User: What is the target, and where is the site?

Expert: It is a RimP C-terminal domain-containing protein from Aneurinibacillus migulanus, possibly just one domain of it. The site combines its N-terminal loop and helix with nearby strands. All structures here are computed, and so is every verdict on whether binding rises, falls or holds; nothing is measured.

User: The binder is a nanobody, and both chains are numbered sequentially, without an antibody scheme.

Target: MGFKKAHMNRMSSVFQSHIGKNVKIKTKDRKIHEGYIEKIDNENVYVAVPRTKKAEKKIKTNGNRFRRRHFTSTVVPLTSIGAFWLD

Starting binder: QVQLQESGGGLVQAGGSLRLSCAASEHSSRIHVMGWFRQAPGKEREFVAAILWDDGSTYYADSVKGRFTISRDNAKRTQYLQMSSLKPEDTAVYYCAASRAVFDPSASEEYDYWGQGTQVTVSS

Predicted complex (target, then binder):
Amino acid sequence: MGFKKAHMNRMSSVFQSHIGKNVKIKTKDRKIHEGYIEKIDNENVYVAVPRTKKAEKKIKTNGNRFRRRHFTSTVVPLTSIGAFWLD
Amino acid sequence: QVQLQESGGGLVQAGGSLRLSCAASEHSSRIHVMGWFRQAPGKEREFVAAILWDDGSTYYADSVKGRFTISRDNAKRTQYLQMSSLKPEDTAVYYCAASRAVFDPSASEEYDYWGQGTQVTVSS
Repeated sequence: MGFKKAHMNRMSSVFQSHIGKNVKIKTKDRKIHEGYIEKIDNENVYVAVPRTKKAEKKIKTNGNRFRRRHFTSTVVPLTSIGAFWLD
Repeated sequence: QVQLQESGGGLVQAGGSLRLSCAASEHSSRIHVMGWFRQAPGKEREFVAAILWDDGSTYYADSVKGRFTISRDNAKRTQYLQMSSLKPEDTAVYYCAASRAVFDPSASEEYDYWGQGTQVTVSS
């Protein structure tokens, strides 16, 4: 079953091309993470979760799009991801 | 709600070929993956093949690689499974499946929509 690694690589590529976009991630243990794709490395995707509705509306006006004051950064291991949806 | 309709099953001799079709309803614009699973009597449902709707990337179970080819027709919202060099062990009910998510295509639990199945019987 070698396509598991191909799927992992495709998932990474999709996240990389959608930095800054909305994502909903369901992990294999059924936890849900919703937010914006902040960045990705070889092991994790980093999801910026707005603390409030105002923070969500301010995302495009800041030079640092995901300031700590307005967003919580959630680290989601790529291997833990069961499924994800993009907007 | 997406509705899936399989067709093309039947009886075929070993070594023969068969093409399955699966059409998705008009409101399936958010489908990102379509796939095929099969279930023989007394066995667990198993992954056969899948195709990503956007870029056409394909995935195959090891047991069917080189013999089965999955393809799509975006205009008709239809996927096809071309089965060649059929063996008696390919006998099963074949199910079309689809999902709006991106996930490991072999993970049957992540598919949202399922067809009712079409019987494929391969005789010796």

Characterise the effect of the binder substitutions V33A and D104Y together.

Expert: Unfavourable: predicted binding suffers against the reference, meaning the best design so far, here the start. Neither it nor this CDR1 and CDR3 mutant has a reliable pose, so contacts cannot explain why.

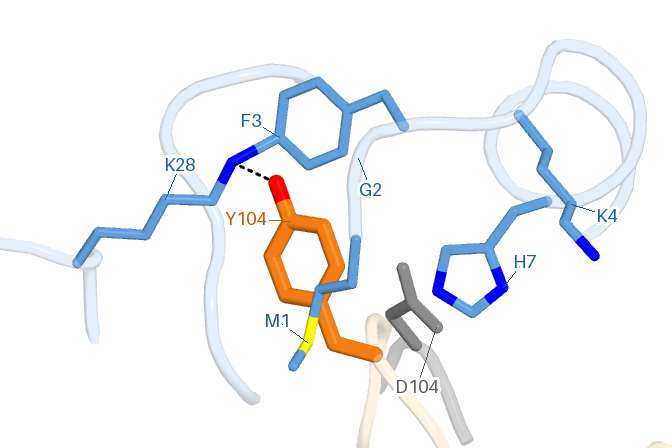
D104Y near target F3, K4 and H7, with the old side chain gray, the new one orange and target residues blue. Each close-up shows one of several predicted models, with close polar atoms joined by dashes; some don't hold up in repeat predictions, and the text doesn't count them.

User: Does V33A with L52M, in CDR2, lose or gain affinity?

Expert: It loses predicted affinity, and the start remains the reference. Again there is no dependable placement to interpret.

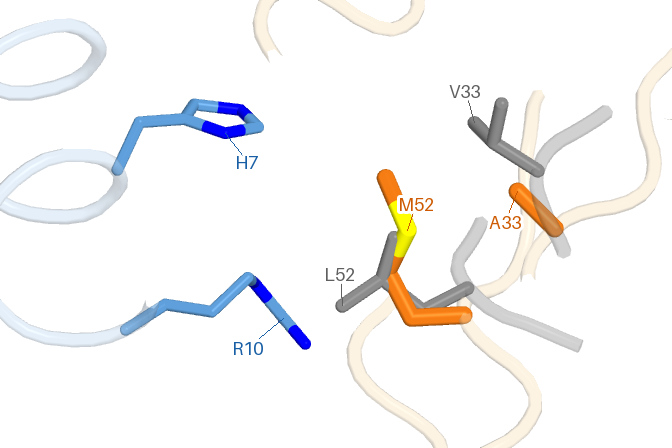
L52M and V33A, with target H7 and R10.

User: Gain, loss or no change from S57A with T58Q?

Expert: A predicted gain, and this CDR2 mutant becomes the reference. A credible pose emerges, with binder A57 grazing target R10 and Q58 making no lasting contact. Such sparse contacts explain little, and neither substitution can take the credit alone.

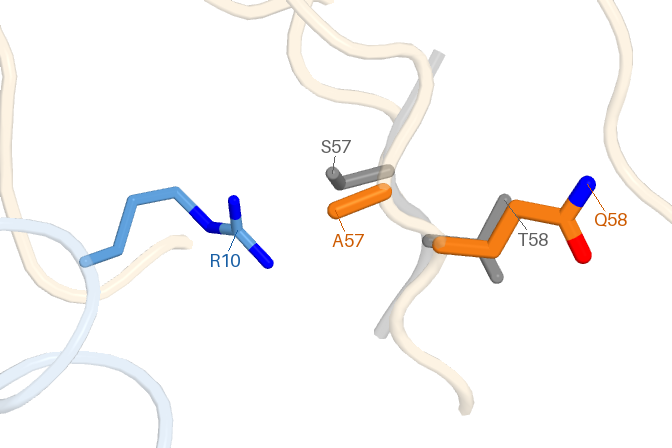
S57A and T58Q, with target R10.

User: Would adding D104Y let it outcompete the reference?

Expert: Plausibly yes, by prediction, so Y104 is carried forward. Binder D104 rests against target H7 and hydrogen-bonds to it through its backbone. Tyrosine keeps both contacts and also reaches target F3 and K4, although binder F47 and S106 let go of F3. The larger, uncharged side chain probably covers this patch better.

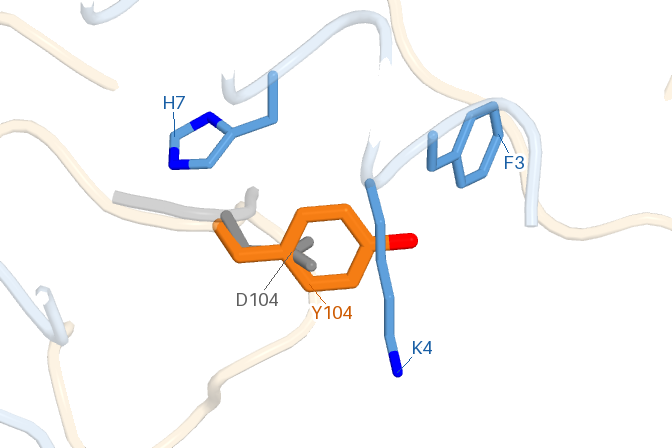
D104Y, with target F3, K4 and H7.

User: Is the binder any worse after F103I?

Expert: No, it is predicted to bind far better and becomes the reference. Both side chains lie against target A83, but their surroundings shift. Binder F47 regains target F3, Y104 trades its hydrogen bond with H7 for one to the F3 backbone, and binder E110 moves from target A83 to G82. The smaller isoleucine may let CDR3 settle more snugly.

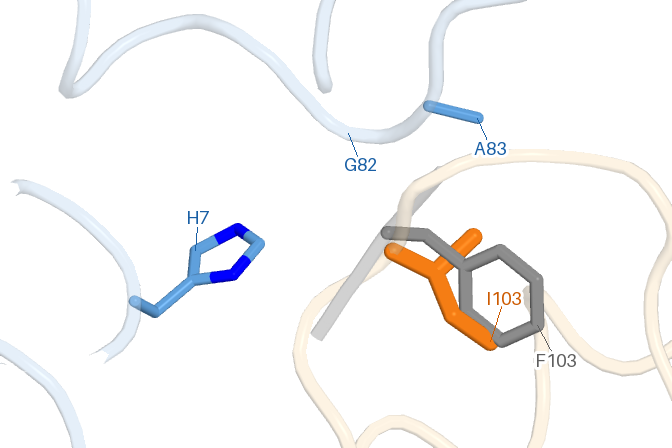
F103I, with target H7, G82 and A83.

User: Is binding preserved with A57S?

Expert: Yes, predicted binding is essentially preserved, and the reference keeps A57. Restoring serine removes only a glancing contact with target R10, which apparently matters little.

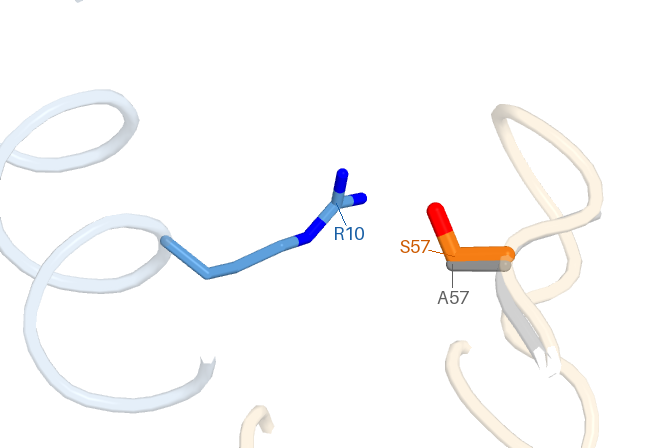
A57S, with target R10.

User: Characterise the effect of V33A with A57S.

Expert: Very unfavourable: modelled binding suffers greatly and the pose becomes uncertain. Since A57S alone is neutral, suspicion falls on V33A. Binder V33 has no stable target contact, so it may instead support the binding loops.

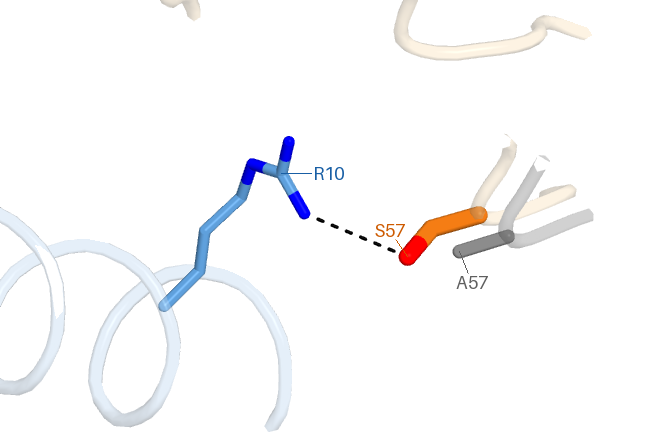
A57S in the double mutant, with target R10.

User: Does L52Y lose or gain affinity?

Expert: Neither, as computed, so L52 stays. Leucine and tyrosine both lean on target R10, and the mutant also brings binder V102 against it. Either side chain seems adequate beside the arginine's long stem.

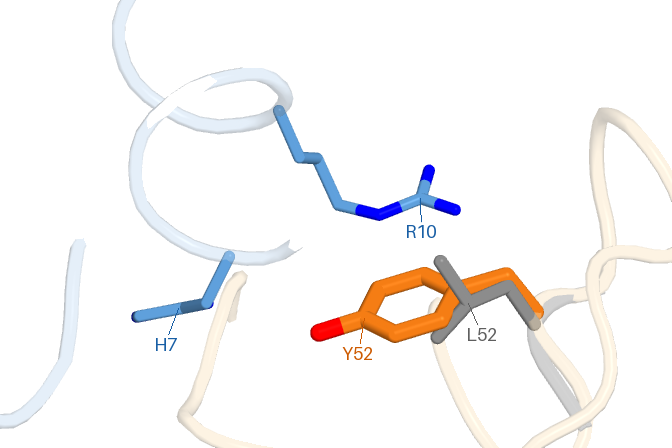
L52Y, with target H7 and R10.

User: Gain, loss or no change from Y59L with S106N?

Expert: A predicted loss. In CDR2, leucine still meets target F3 as tyrosine does, but in CDR3, asparagine gives up serine's contact with it. Binder F47 also leaves F3, and Y104 loses its hydrogen bond there. A looser enclosure of F3 is the likely cost, though the two substitutions cannot be separated.

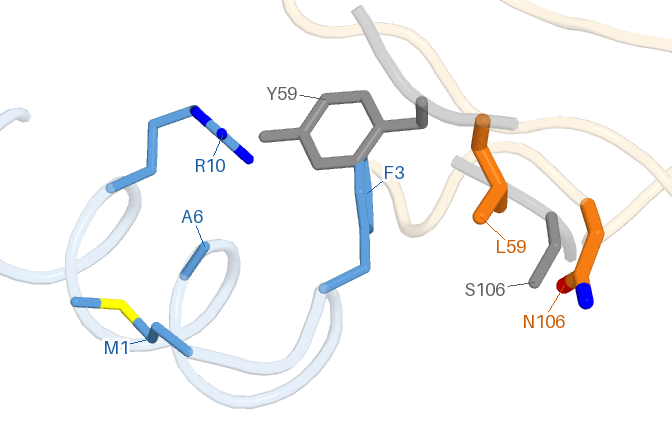
Y59L and S106N, with target M1, F3, A6 and R10.

User: Would Y104L outcompete the reference?

Expert: Plausibly not; the predictions look evenly matched, and Y104 stays. Leucine covers the same target residues, F3, K4 and H7. A backbone hydrogen bond to H7 replaces the one to F3, and binder E110 gains a salt bridge with target R30. Hydrophobic coverage seems more important here than the tyrosine hydroxyl.

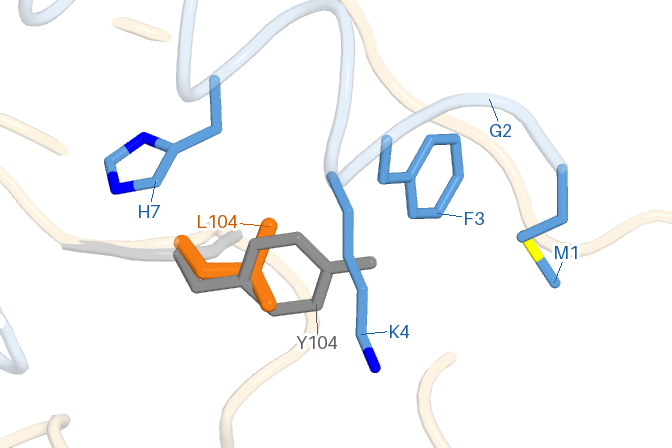
Y104L, with target F3, K4 and H7.

User: Is the binder any worse after Y59K with I103S?

Expert: Yes, it is predicted to bind far worse, with no trustworthy pose. In the reference, Y59 touches target F3 and I103 touches A83. Charged or polar replacements probably suit those nonpolar partners poorly, but either substitution could be responsible.

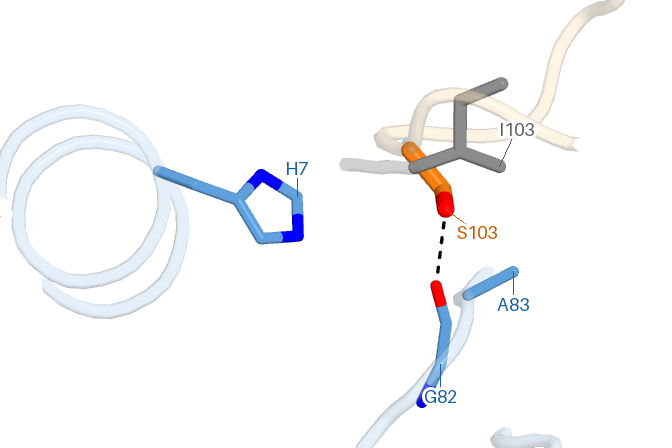
I103S, with target H7, G82 and A83.

User: Is binding preserved with V102L?

Expert: No, predicted binding is sharply reduced. Both versions of this CDR3 residue press against target F84 and pair with it backbone to backbone, and binder Y59 even gains a hydrogen bond to target R10. The contacts do not explain the drop; perhaps the β-branched valine better suits strand-like pairing.

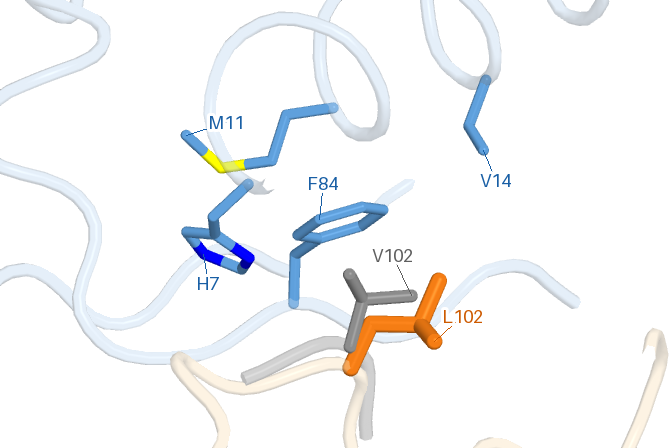
V102L, with target H7, M11, V14 and F84.

User: Characterise the effect of L52W with A101I.

Expert: Very unfavourable: computed binding suffers badly, and no clear pose remains. In the reference, L52 sits against target R10 and A101 against W85. Both substitutions add bulk, so crowding at either place is possible.

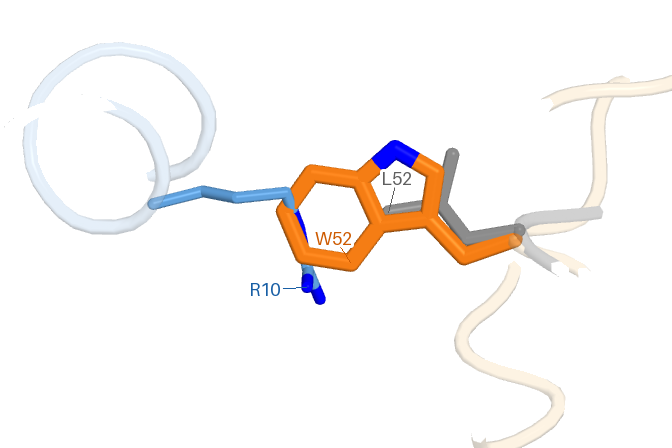
L52W laid onto the reference pose, with target R10.

User: Does E110V lose or gain affinity?

Expert: It loses a great deal of predicted affinity. Binder E110, in CDR3, forms a salt bridge with target K26 and nestles against G82. Valine cannot pair with the lysine, which may be why the mutant has no convincing placement.

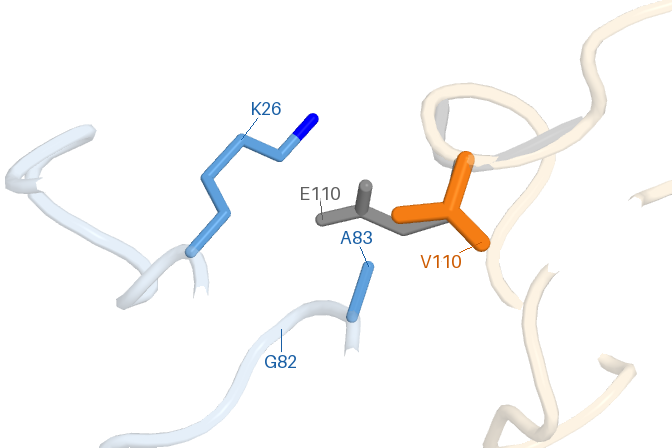
E110V laid onto the reference pose, with target K26, G82 and A83.

User: Gain, loss or no change from E110D?

Expert: A predicted loss, though smaller than with valine. Aspartate keeps the bridge to target K26 but touches A83 instead of G82, while binder Y104 switches its hydrogen bonding from F3 to H7. Charge appears to help, with glutamate's extra reach contributing too.

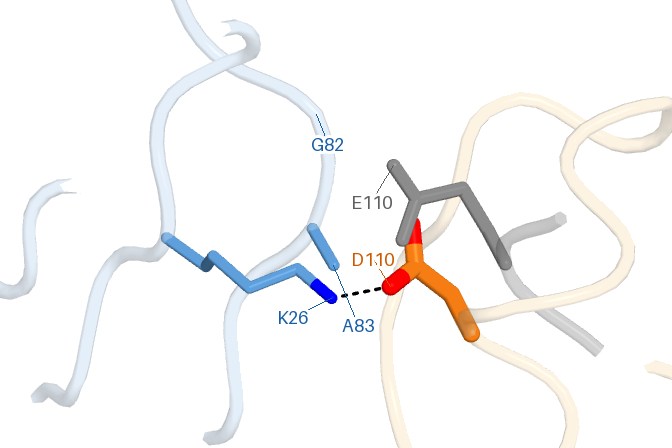
E110D, with target K26, G82 and A83.

User: Would R100T outcompete the reference?

Expert: Plausibly not; they are modelled as about equal, so R100 stays. This CDR3 arginine only brushes target W85, whereas threonine hydrogen-bonds to it through both backbone and side chain. The new bonds may merely replace bonds to water.

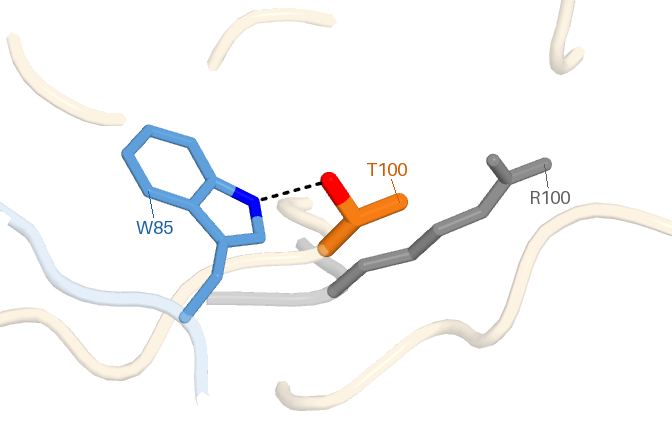
R100T, with target W85.

User: Is the binder any worse after Y59R with R100M?

Expert: Yes, it is expected to bind far worse. Methionine skims target W85 just as R100 does. Binder R59 keeps tyrosine's contact with F3 but puts a positive charge near target R10, and Y104 hydrogen-bonds to H7 instead of F3. Repulsion is a reasonable suspect, although Y59R is not isolated.

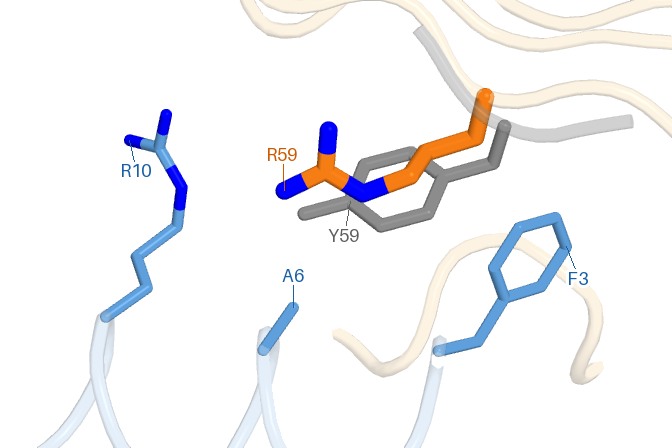
Y59R, with target F3, A6 and R10.

User: Is binding preserved with Y59L and Y104N?

Expert: No, predicted binding falls steeply. Binder L59 still reaches target F3, but N104 abandons F3 and K4, only touching and hydrogen-bonding to H7. The bridge from binder E110 to target K26 also breaks. A small polar residue probably covers this patch poorly, though Y59L may share the blame.

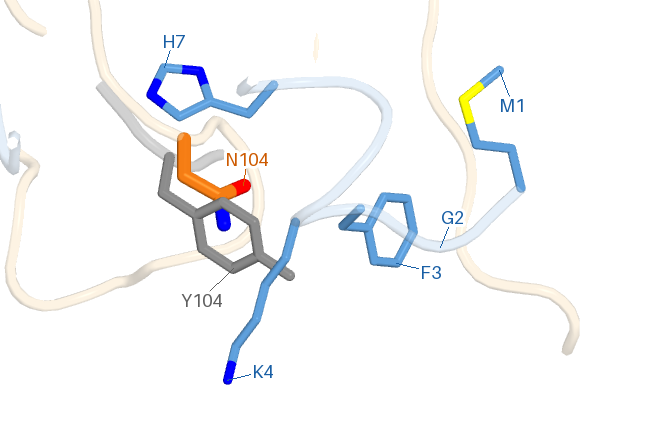
Y104N, with target F3, K4 and H7.

User: Which design is best overall?

Expert: The one carrying S57A, T58Q, F103I and D104Y. It is predicted to bind far better than the start, with a confidently modelled interface.

Final binder: QVQLQESGGGLVQAGGSLRLSCAASEHSSRIHVMGWFRQAPGKEREFVAAILWDDGAQYYADSVKGRFTISRDNAKRTQYLQMSSLKPEDTAVYYCAASRAVIYPSASEEYDYWGQGTQVTVSS

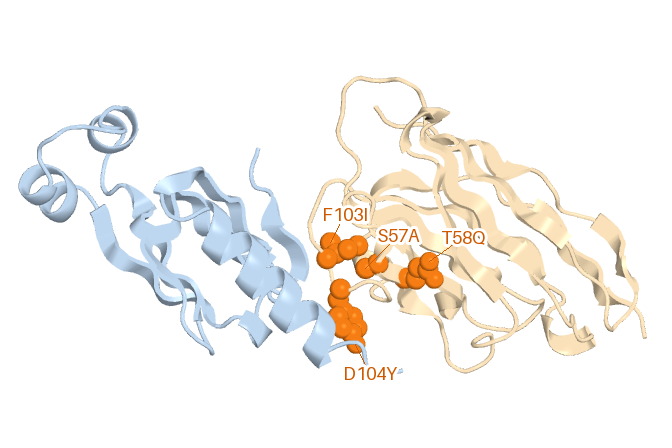
The final complex, with the target pale blue, the binder pale orange and side chains that differ from the start as orange spheres.

User: What does this target want from a binder?

Expert: The predictions favor a CDR3 that spans the helix and strands. At the target's N-terminus, they favor tyrosine or leucine at binder position 104, covering F3, K4 and H7. Binder F47, Y59, P105 and S106 surround F3, while framework F47 and A61 meet M1. Target R10 takes a salt bridge from binder D55 and packing from leucine or tyrosine at 52.

Along the strands, they favor compact nonpolar side chains, with binder A101 on W85, V102 paired with F84 and I103 on A83, plus glutamate at 110 for target K26. Binder positions 57 and 100 tolerate some change.

They argue against leucine at 102, phenylalanine at 103, and shortening or neutralising E110. Less certainly, because the evidence comes from paired substitutions, they also discourage alanine at 33, replacing Y59 (especially with a positive charge), small polar residues at 103 or 104, and enlarging 52 and 101 together.